The binder covers a patch of a dienelactone hydrolase family protein from Trinickia mobilis, where a beta strand runs beside a helix and several loops. Structures and binding effects here are model predictions, and experiments might show something different.

Target sequence: PDLDAGVAWYGHPPLEYLDPAKIKAPIQAHWATQDAFFALEKVDELESKLKTGGVDVEFHRYLAHHAFANETAVGPDRITRTQFDPVWAQLAWDRTLTFFGRTLWQRS

Starting design, a 79-residue minibinder: QRRDRWVSVSISNPSPRRETALAAFMRALERGRPIEVRVRAKDGVATFTVNTRGMDESHLRVLRALLRGATPEEIAALQ

Predicted complex (target, then binder):
Amino acid sequence: PDLDAGVAWYGHPPLEYLDPAKIKAPIQAHWATQDAFFALEKVDELESKLKTGGVDVEFHRYLAHHAFANETAVGPDRITRTQFDPVWAQLAWDRTLTFFGRTLWQRS
Amino acid sequence: QRRDRWVSVSISNPSPRRETALAAFMRALERGRPIEVRVRAKDGVATFTVNTRGMDESHLRVLRALLRGATPEEIAALQ
């Protein structure tokens, strides 16, 4: 279906289908600066491409690892690919809820 | 609010707890009007697409509680 809003968490859709001209919905996203899978340089490039295409984007970057909102990403040893961060997870979910409030209620 | 309004949340490596919370949200809000949810999982990414047609502040309050980890009892109390 056509989207009225979208939120992405430390991952993005396949690049071959990214067409900014077809994205009419506001997009929020939450990125981890220490993410080994989605480098900040690529995130910066994605943000620029979407803005140049006229998309309303709201990107947030957190000093965290991939999967920082997944409470099962914990362990007795150092995790080099994923790591739960309850502080950043809570902030990112609060921002998601605020974004939902904006997009679910036509308050203006 | 006469047309469908779709909001999508895509999560790489989602926690089972968050998936369960979203499903509980759907069941907790069916009292008035069912909320349509489409779930798609591919290549380690779960995408939850929620039809928000007819959602109001009451639904958003429940969604907030679920996403912050509220128990089923706490959710029931919000209604």

The starting design has no reliable pose on the target. Each round mutates the best binder so far, called the working design.

## Round 1

Asp4Ala removes a loop charge, and Arg17Lys keeps a positive charge in the first helix. Neither original residue has an established contact. Predicted binding to the target is impaired. The variant also lacks a reliable pose, so contacts offer no explanation.

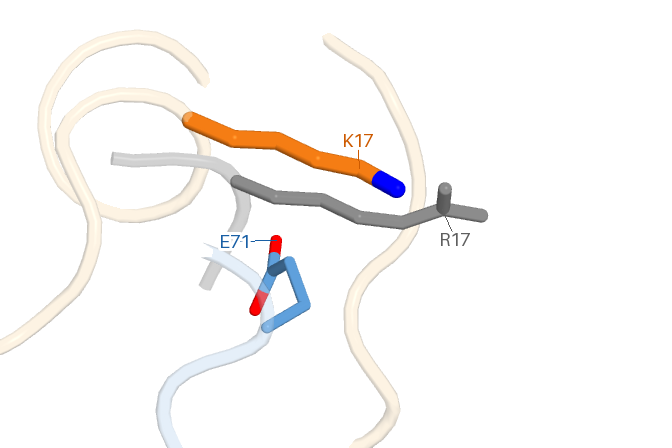
Arg17Lys near target Glu71, with the old side chain gray, the new one orange and target residues blue. In every panel, a dashed line is a polar contact in that particular model; the text goes by what most predictions agree on, which may be fewer bonds.

## Round 2

Asp4Ser makes the same loop position neutral, while Leu60Glu puts an acid in the second helix. Their original partners are unknown. The pair is predicted to leave a poorer binder. No pose settles, and neither mutation can be singled out.

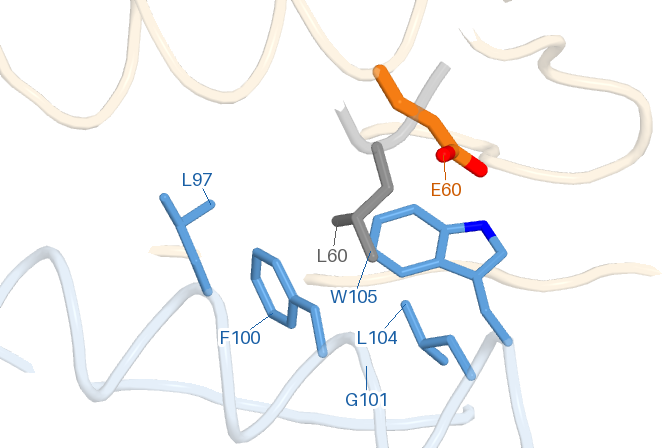
Leu60Glu with target Leu97, Phe100 and Leu104.

## Round 3

Ile11Met removes branching in the first strand, and Pro14Asn frees the following loop. Neither site has assigned contacts. Together they impair modelled binding. The placement stays uncertain, as does the cause.

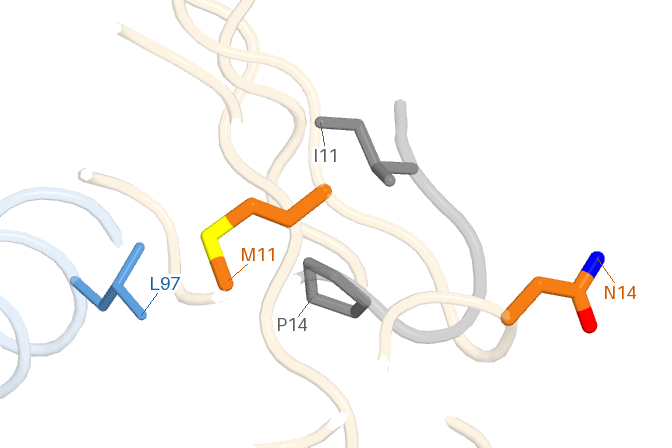
Ile11Met and Pro14Asn with target Leu97, the old binder overlaid on the new pose.

## Round 4

Arg5Pro and Trp6Asn replace two large residues, with no known partners, at the entrance to the first strand. In the prediction, they appear to compromise binding. No dependable interface forms, though proline and asparagine generally suit strands poorly.

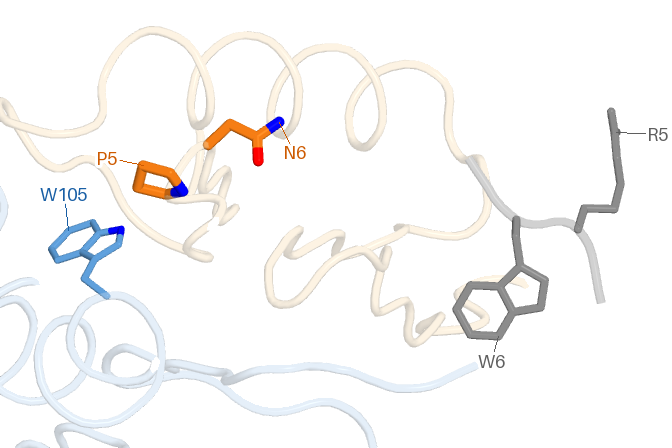
Arg5Pro and Trp6Asn with target Trp105, the old binder overlaid on the new pose.

## Round 5

Trp6Ile trades a strand aromatic for a branched side chain, and Arg18Glu reverses a charge in the first helix. The old contacts are undefined. Computed binding is impaired. The new contacts are equally uncertain, and the starting design remains the working design.

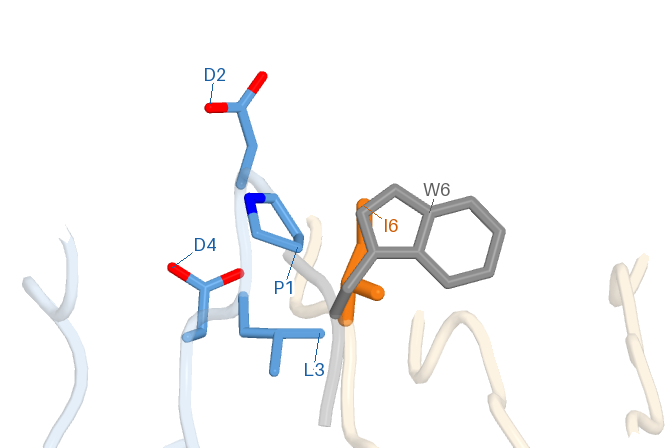
Trp6Ile with target Pro1, Leu3 and Asp4.

## Round 6

Ser12Asp adds an acid at the end of the first strand, and Leu60Phe enlarges a hydrophobic residue in the second helix. Neither old residue has a defined partner. The pair is predicted to make a better binder, and both are kept.

A pose now emerges. Binder Asp12 pairs its backbone with target Trp9, hydrogen bonds to His66 and lies against Phe38. Binder Phe60 rests on target Leu97 and Phe100. Polar bonds along the strand and hydrophobic packing on the helix plausibly anchor the binder together, but their shares are unknown.

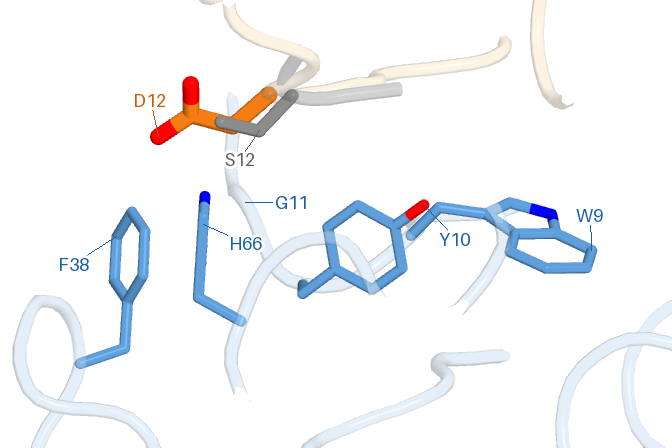
Ser12Asp with target Trp9, Phe38 and His66.

## Round 7

Phe60Met replaces the ring lying on target Leu97 and Phe100. Gly69Glu changes a loop residue that grazes target Asn70 and Thr72. The pair greatly impairs predicted binding, and the pose is lost. Removing the ring could be responsible, as could restricting the loop or adding an acid near target Glu71.

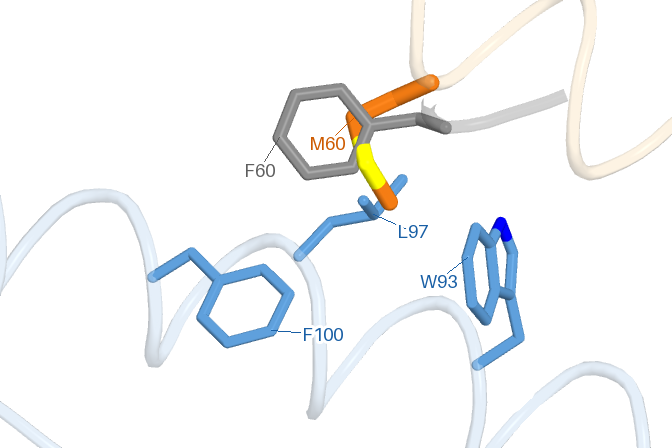
Phe60Met with target Trp93, Leu97 and Phe100, overlaid on the earlier pose.

## Round 8

Pro14Ile changes the loop residue resting against target His66 and Ile79. In the model, it appears to compromise binding. No reliable pose remains, perhaps because a bulky, branched side chain fits this loop poorly.

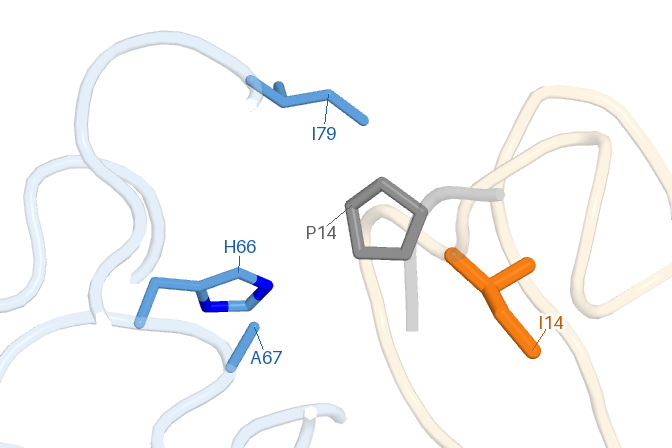
Pro14Ile with target His66, Ala67 and Ile79, overlaid on the earlier pose.

## Round 9

Ser10Thr adds a methyl group to a strand residue that touches target Ala8 and pairs its backbone with Val7 and Trp9. Predicted binding is improved, and Thr10 joins the working design.

The backbone bonds persist while the pose shifts. Binder Val9 gains target Val7 and Phe100, and binder Ile11 reaches target Trp93, while binder Arg5 and Val7 leave target Leu104. Threonine favors strand geometry, so it may help by seating its neighbors better.

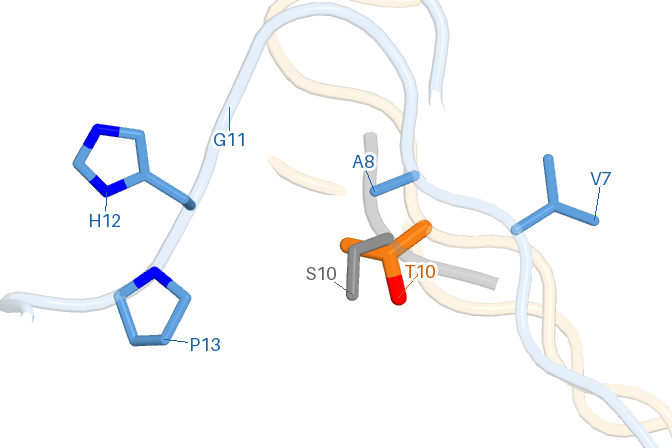
Ser10Thr with target Val7, Ala8 and Gly11.

## Round 10

Phe25Tyr adds a hydroxyl at a first-helix position with no lasting target contact. Phe60Leu shrinks the residue now covering target Leu97, Phe100 and Leu104. The result is predicted to be a much poorer binder. The pose dissolves, and position 60 is the likelier cause because it lies in the interface.

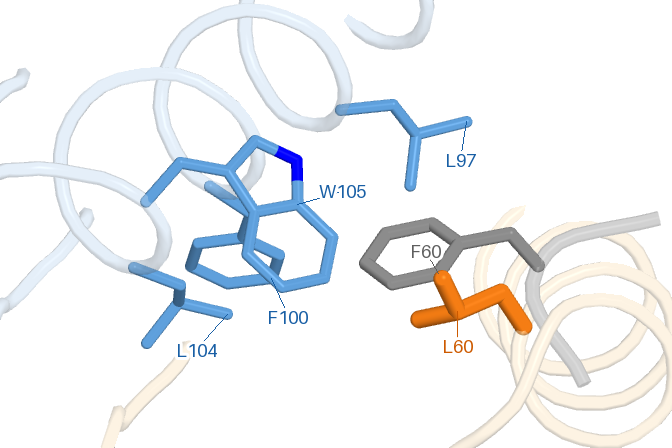
Phe60Leu with target Leu97, Phe100 and Leu104.

## Round 11

Thr52Ser trims a loop residue that brushes target Leu104, alongside Phe60Leu on the same hydrophobic patch. The pair sharply impairs computed binding. Again there is no settled pose, consistent with leucine covering too little of the patch.

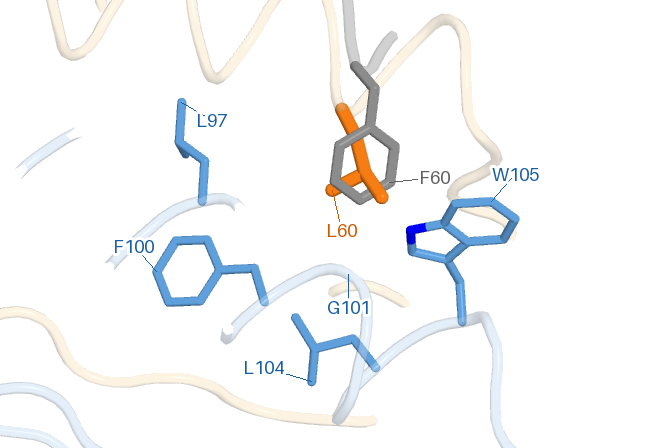
Phe60Leu with target Leu97, Phe100 and Trp105.

## Round 12

Arg18Lys alters a first-helix residue lying against target Trp93, and Phe60Leu again removes the ring from the target helix. In the prediction, they appear to compromise binding severely. Phe60Leu is never tested alone, but the pose vanishes with every partner mutation, suggesting that leucine lacks the necessary reach.

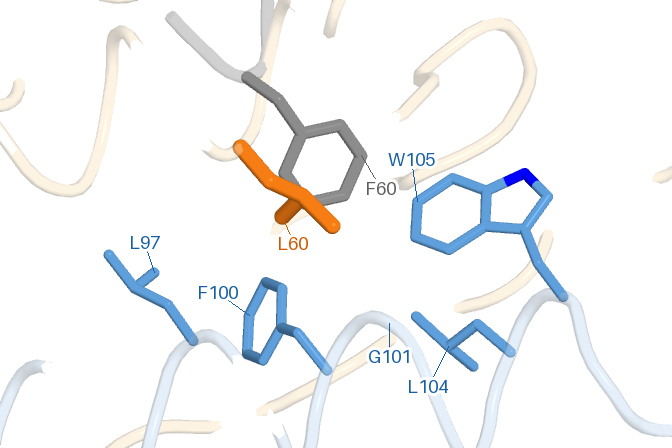
Phe60Leu with target Phe100, Gly101 and Leu104.

## Round 13

Asp12Glu lengthens an acid that contacts target Tyr10 and Phe38, hydrogen bonds to His66 and pairs its backbone with Trp9. Modelled binding is greatly impaired, and no reliable pose survives. Since the charge is unchanged, the extra methylene probably misplaces the carboxylate or crowds the site.

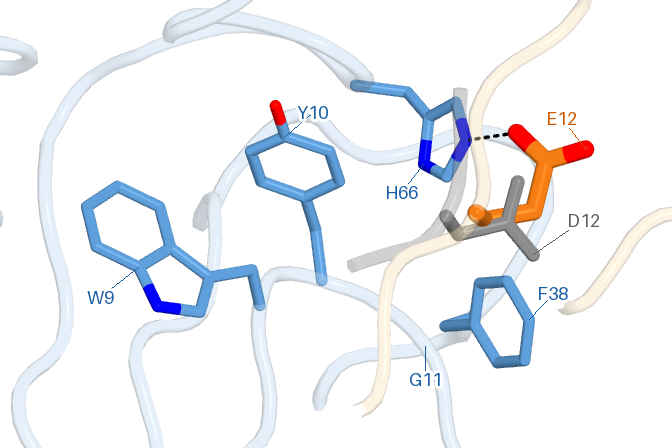
Asp12Glu with target Tyr10, Phe38 and His66.

## Round 14

Phe60Met changes the residue on target Leu97, Phe100 and Leu104. One helical turn away, Arg64Val replaces an arginine touching target Leu97. The pair is predicted to give a better binder and is carried forward.

Binder Met60 lies against target Phe100 and Trp105, while binder Val64 covers target Trp93, Leu97 and Phe100. Binder Arg5 and Val7 regain target Leu104, although some other strand packing is lost. Valine likely suits this nonpolar surface better than arginine. Met60 accompanied a loss in round 7, so either Gly69Glu caused that loss or methionine needs the right surroundings.

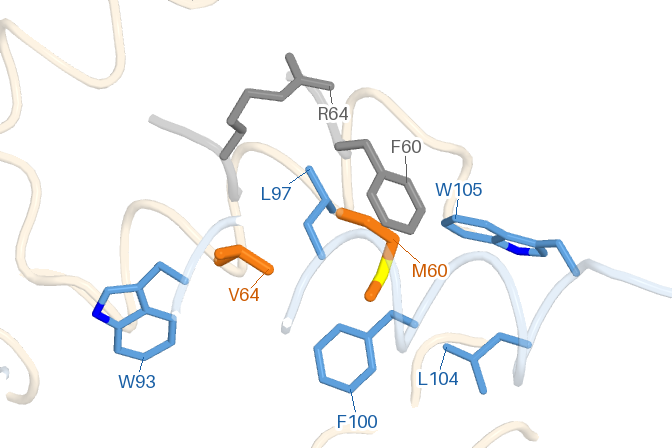
Phe60Met and Arg64Val with target Trp93, Leu97, Phe100 and Trp105.

## Round 15

Trp6Tyr shrinks an aromatic that rests on target Pro1 and Leu3, with backbone bonds to Asp4 and Ala5. Thr52Ser trims the residue skimming target Leu104. Together they strongly impair predicted binding. Both new residues keep the same partners, so the contacts do not explain the drop.

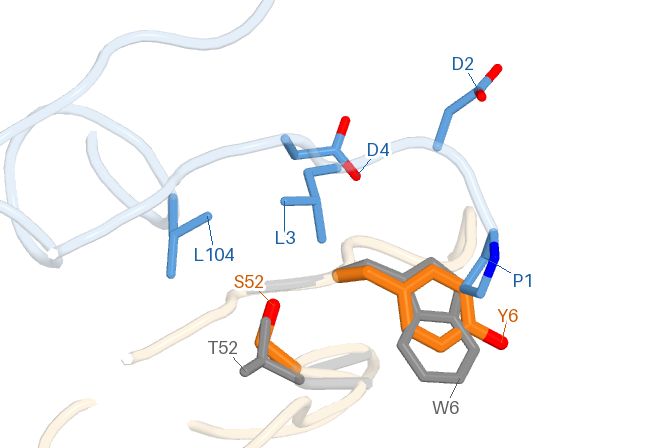
Trp6Tyr and Thr52Ser with target Pro1, Leu3 and Leu104.

## Round 16

Arg5Trp replaces a loop residue hydrogen bonded to the backbone of target Leu104. Ile11Leu reshapes a strand residue touching target Trp9, Tyr10 and Trp93. In the model, they appear to compromise binding heavily.

Binder Trp5 touches target Asp4 and Leu104 without the hydrogen bond, and binder Leu11 loses target Tyr10. The salt bridge from binder Arg17 to target Glu71 also disappears. The lost polar bonds or leucine's weaker strand preference could each contribute.

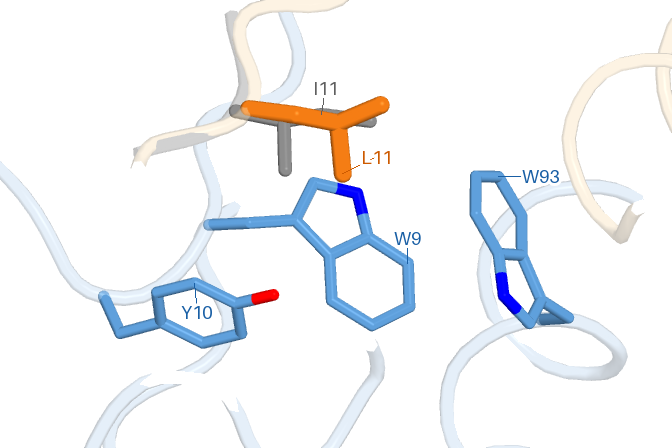
Ile11Leu with target Trp9, Tyr10 and Trp93.

## Round 17

Ser8Asp charges a strand residue that touches target Leu3 and pairs with Ala5 and Val7. Arg17Glu reverses the charge bridging to target Glu71. Computed binding is greatly impaired.

Binder Asp8 keeps the same contacts, but binder Glu17 holds none, and binder Asn13 loses target Ala67 and Asn70. Repulsion from Glu71 is a likely cause, though an acid beside target Leu3 may also cost something.

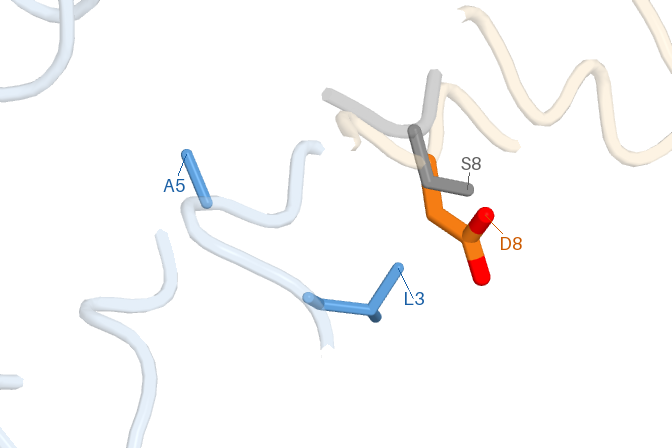
Ser8Asp with target Leu3 and Ala5.

## Round 18

Pro14Ser changes a loop residue now only grazing target Asn70. Glu57Met replaces a second-helix acid that just reaches target Trp105. The pair is predicted to yield a better binder, and both are kept.

Binder Ser14 hydrogen bonds to target Asn70, and binder Met57 spreads over target Leu97, Gly101 and Trp105. Binder Asp12 exchanges target His66 for hydrogen bonds to Tyr10 and Asn70. Methionine probably fills the space above the glycine, while serine offers a small polar group that isoleucine could not. Either may drive the gain.

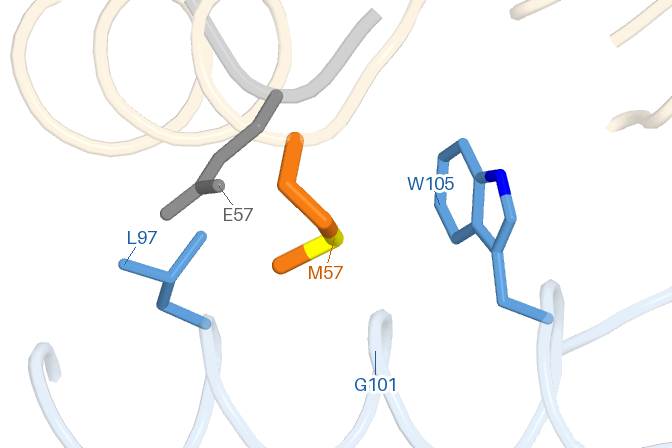
Glu57Met with target Leu97, Gly101 and Trp105.

## What the target wants

The best design carries Ser10Thr, Ser12Asp, Pro14Ser, Glu57Met, Leu60Met and Arg64Val. It is predicted to bind far better than the start, with a confidently modelled interface.

Final design: QRRDRWVSVTIDNSSPRRETALAAFMRALERGRPIEVRVRAKDGVATFTVNTRGMDMSHMRVLVALLRGATPEEIAALQ

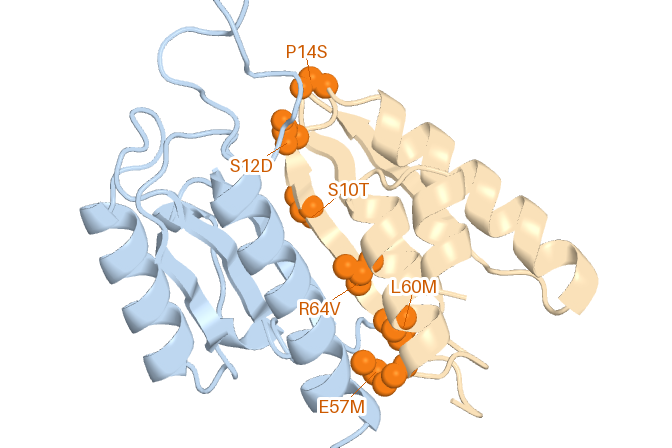
The final complex, with the target pale blue, the binder pale orange and side chains that differ from the start as orange spheres.

The predictions favor a binder strand that pairs through its backbone with target residues 4 to 9, using positions 6, 8 and 10. Threonine is preferred to serine at 10, and binder Trp6, Val7, Val9 and Ile11 supply nonpolar packing.

On the target helix, they favor hydrophobic side chains: binder Met57, Met60 and Val64 together cover target Trp93, Leu97, Phe100, Gly101 and Trp105. Phenylalanine also serves at 60, whereas leucine fares poorly.

At the edges, they favor well-placed polar groups: binder Asp12 and Ser14 toward target Asn70, binder Arg17 opposite target Glu71, and binder Arg5 at the backbone of target Leu104. The clearest substitutions to avoid are glutamate at 12 and isoleucine at 14, each tested alone. An acid at 17 and the changes tried at 5, 6 and 11 also look unfavorable, though that evidence comes only from paired mutations.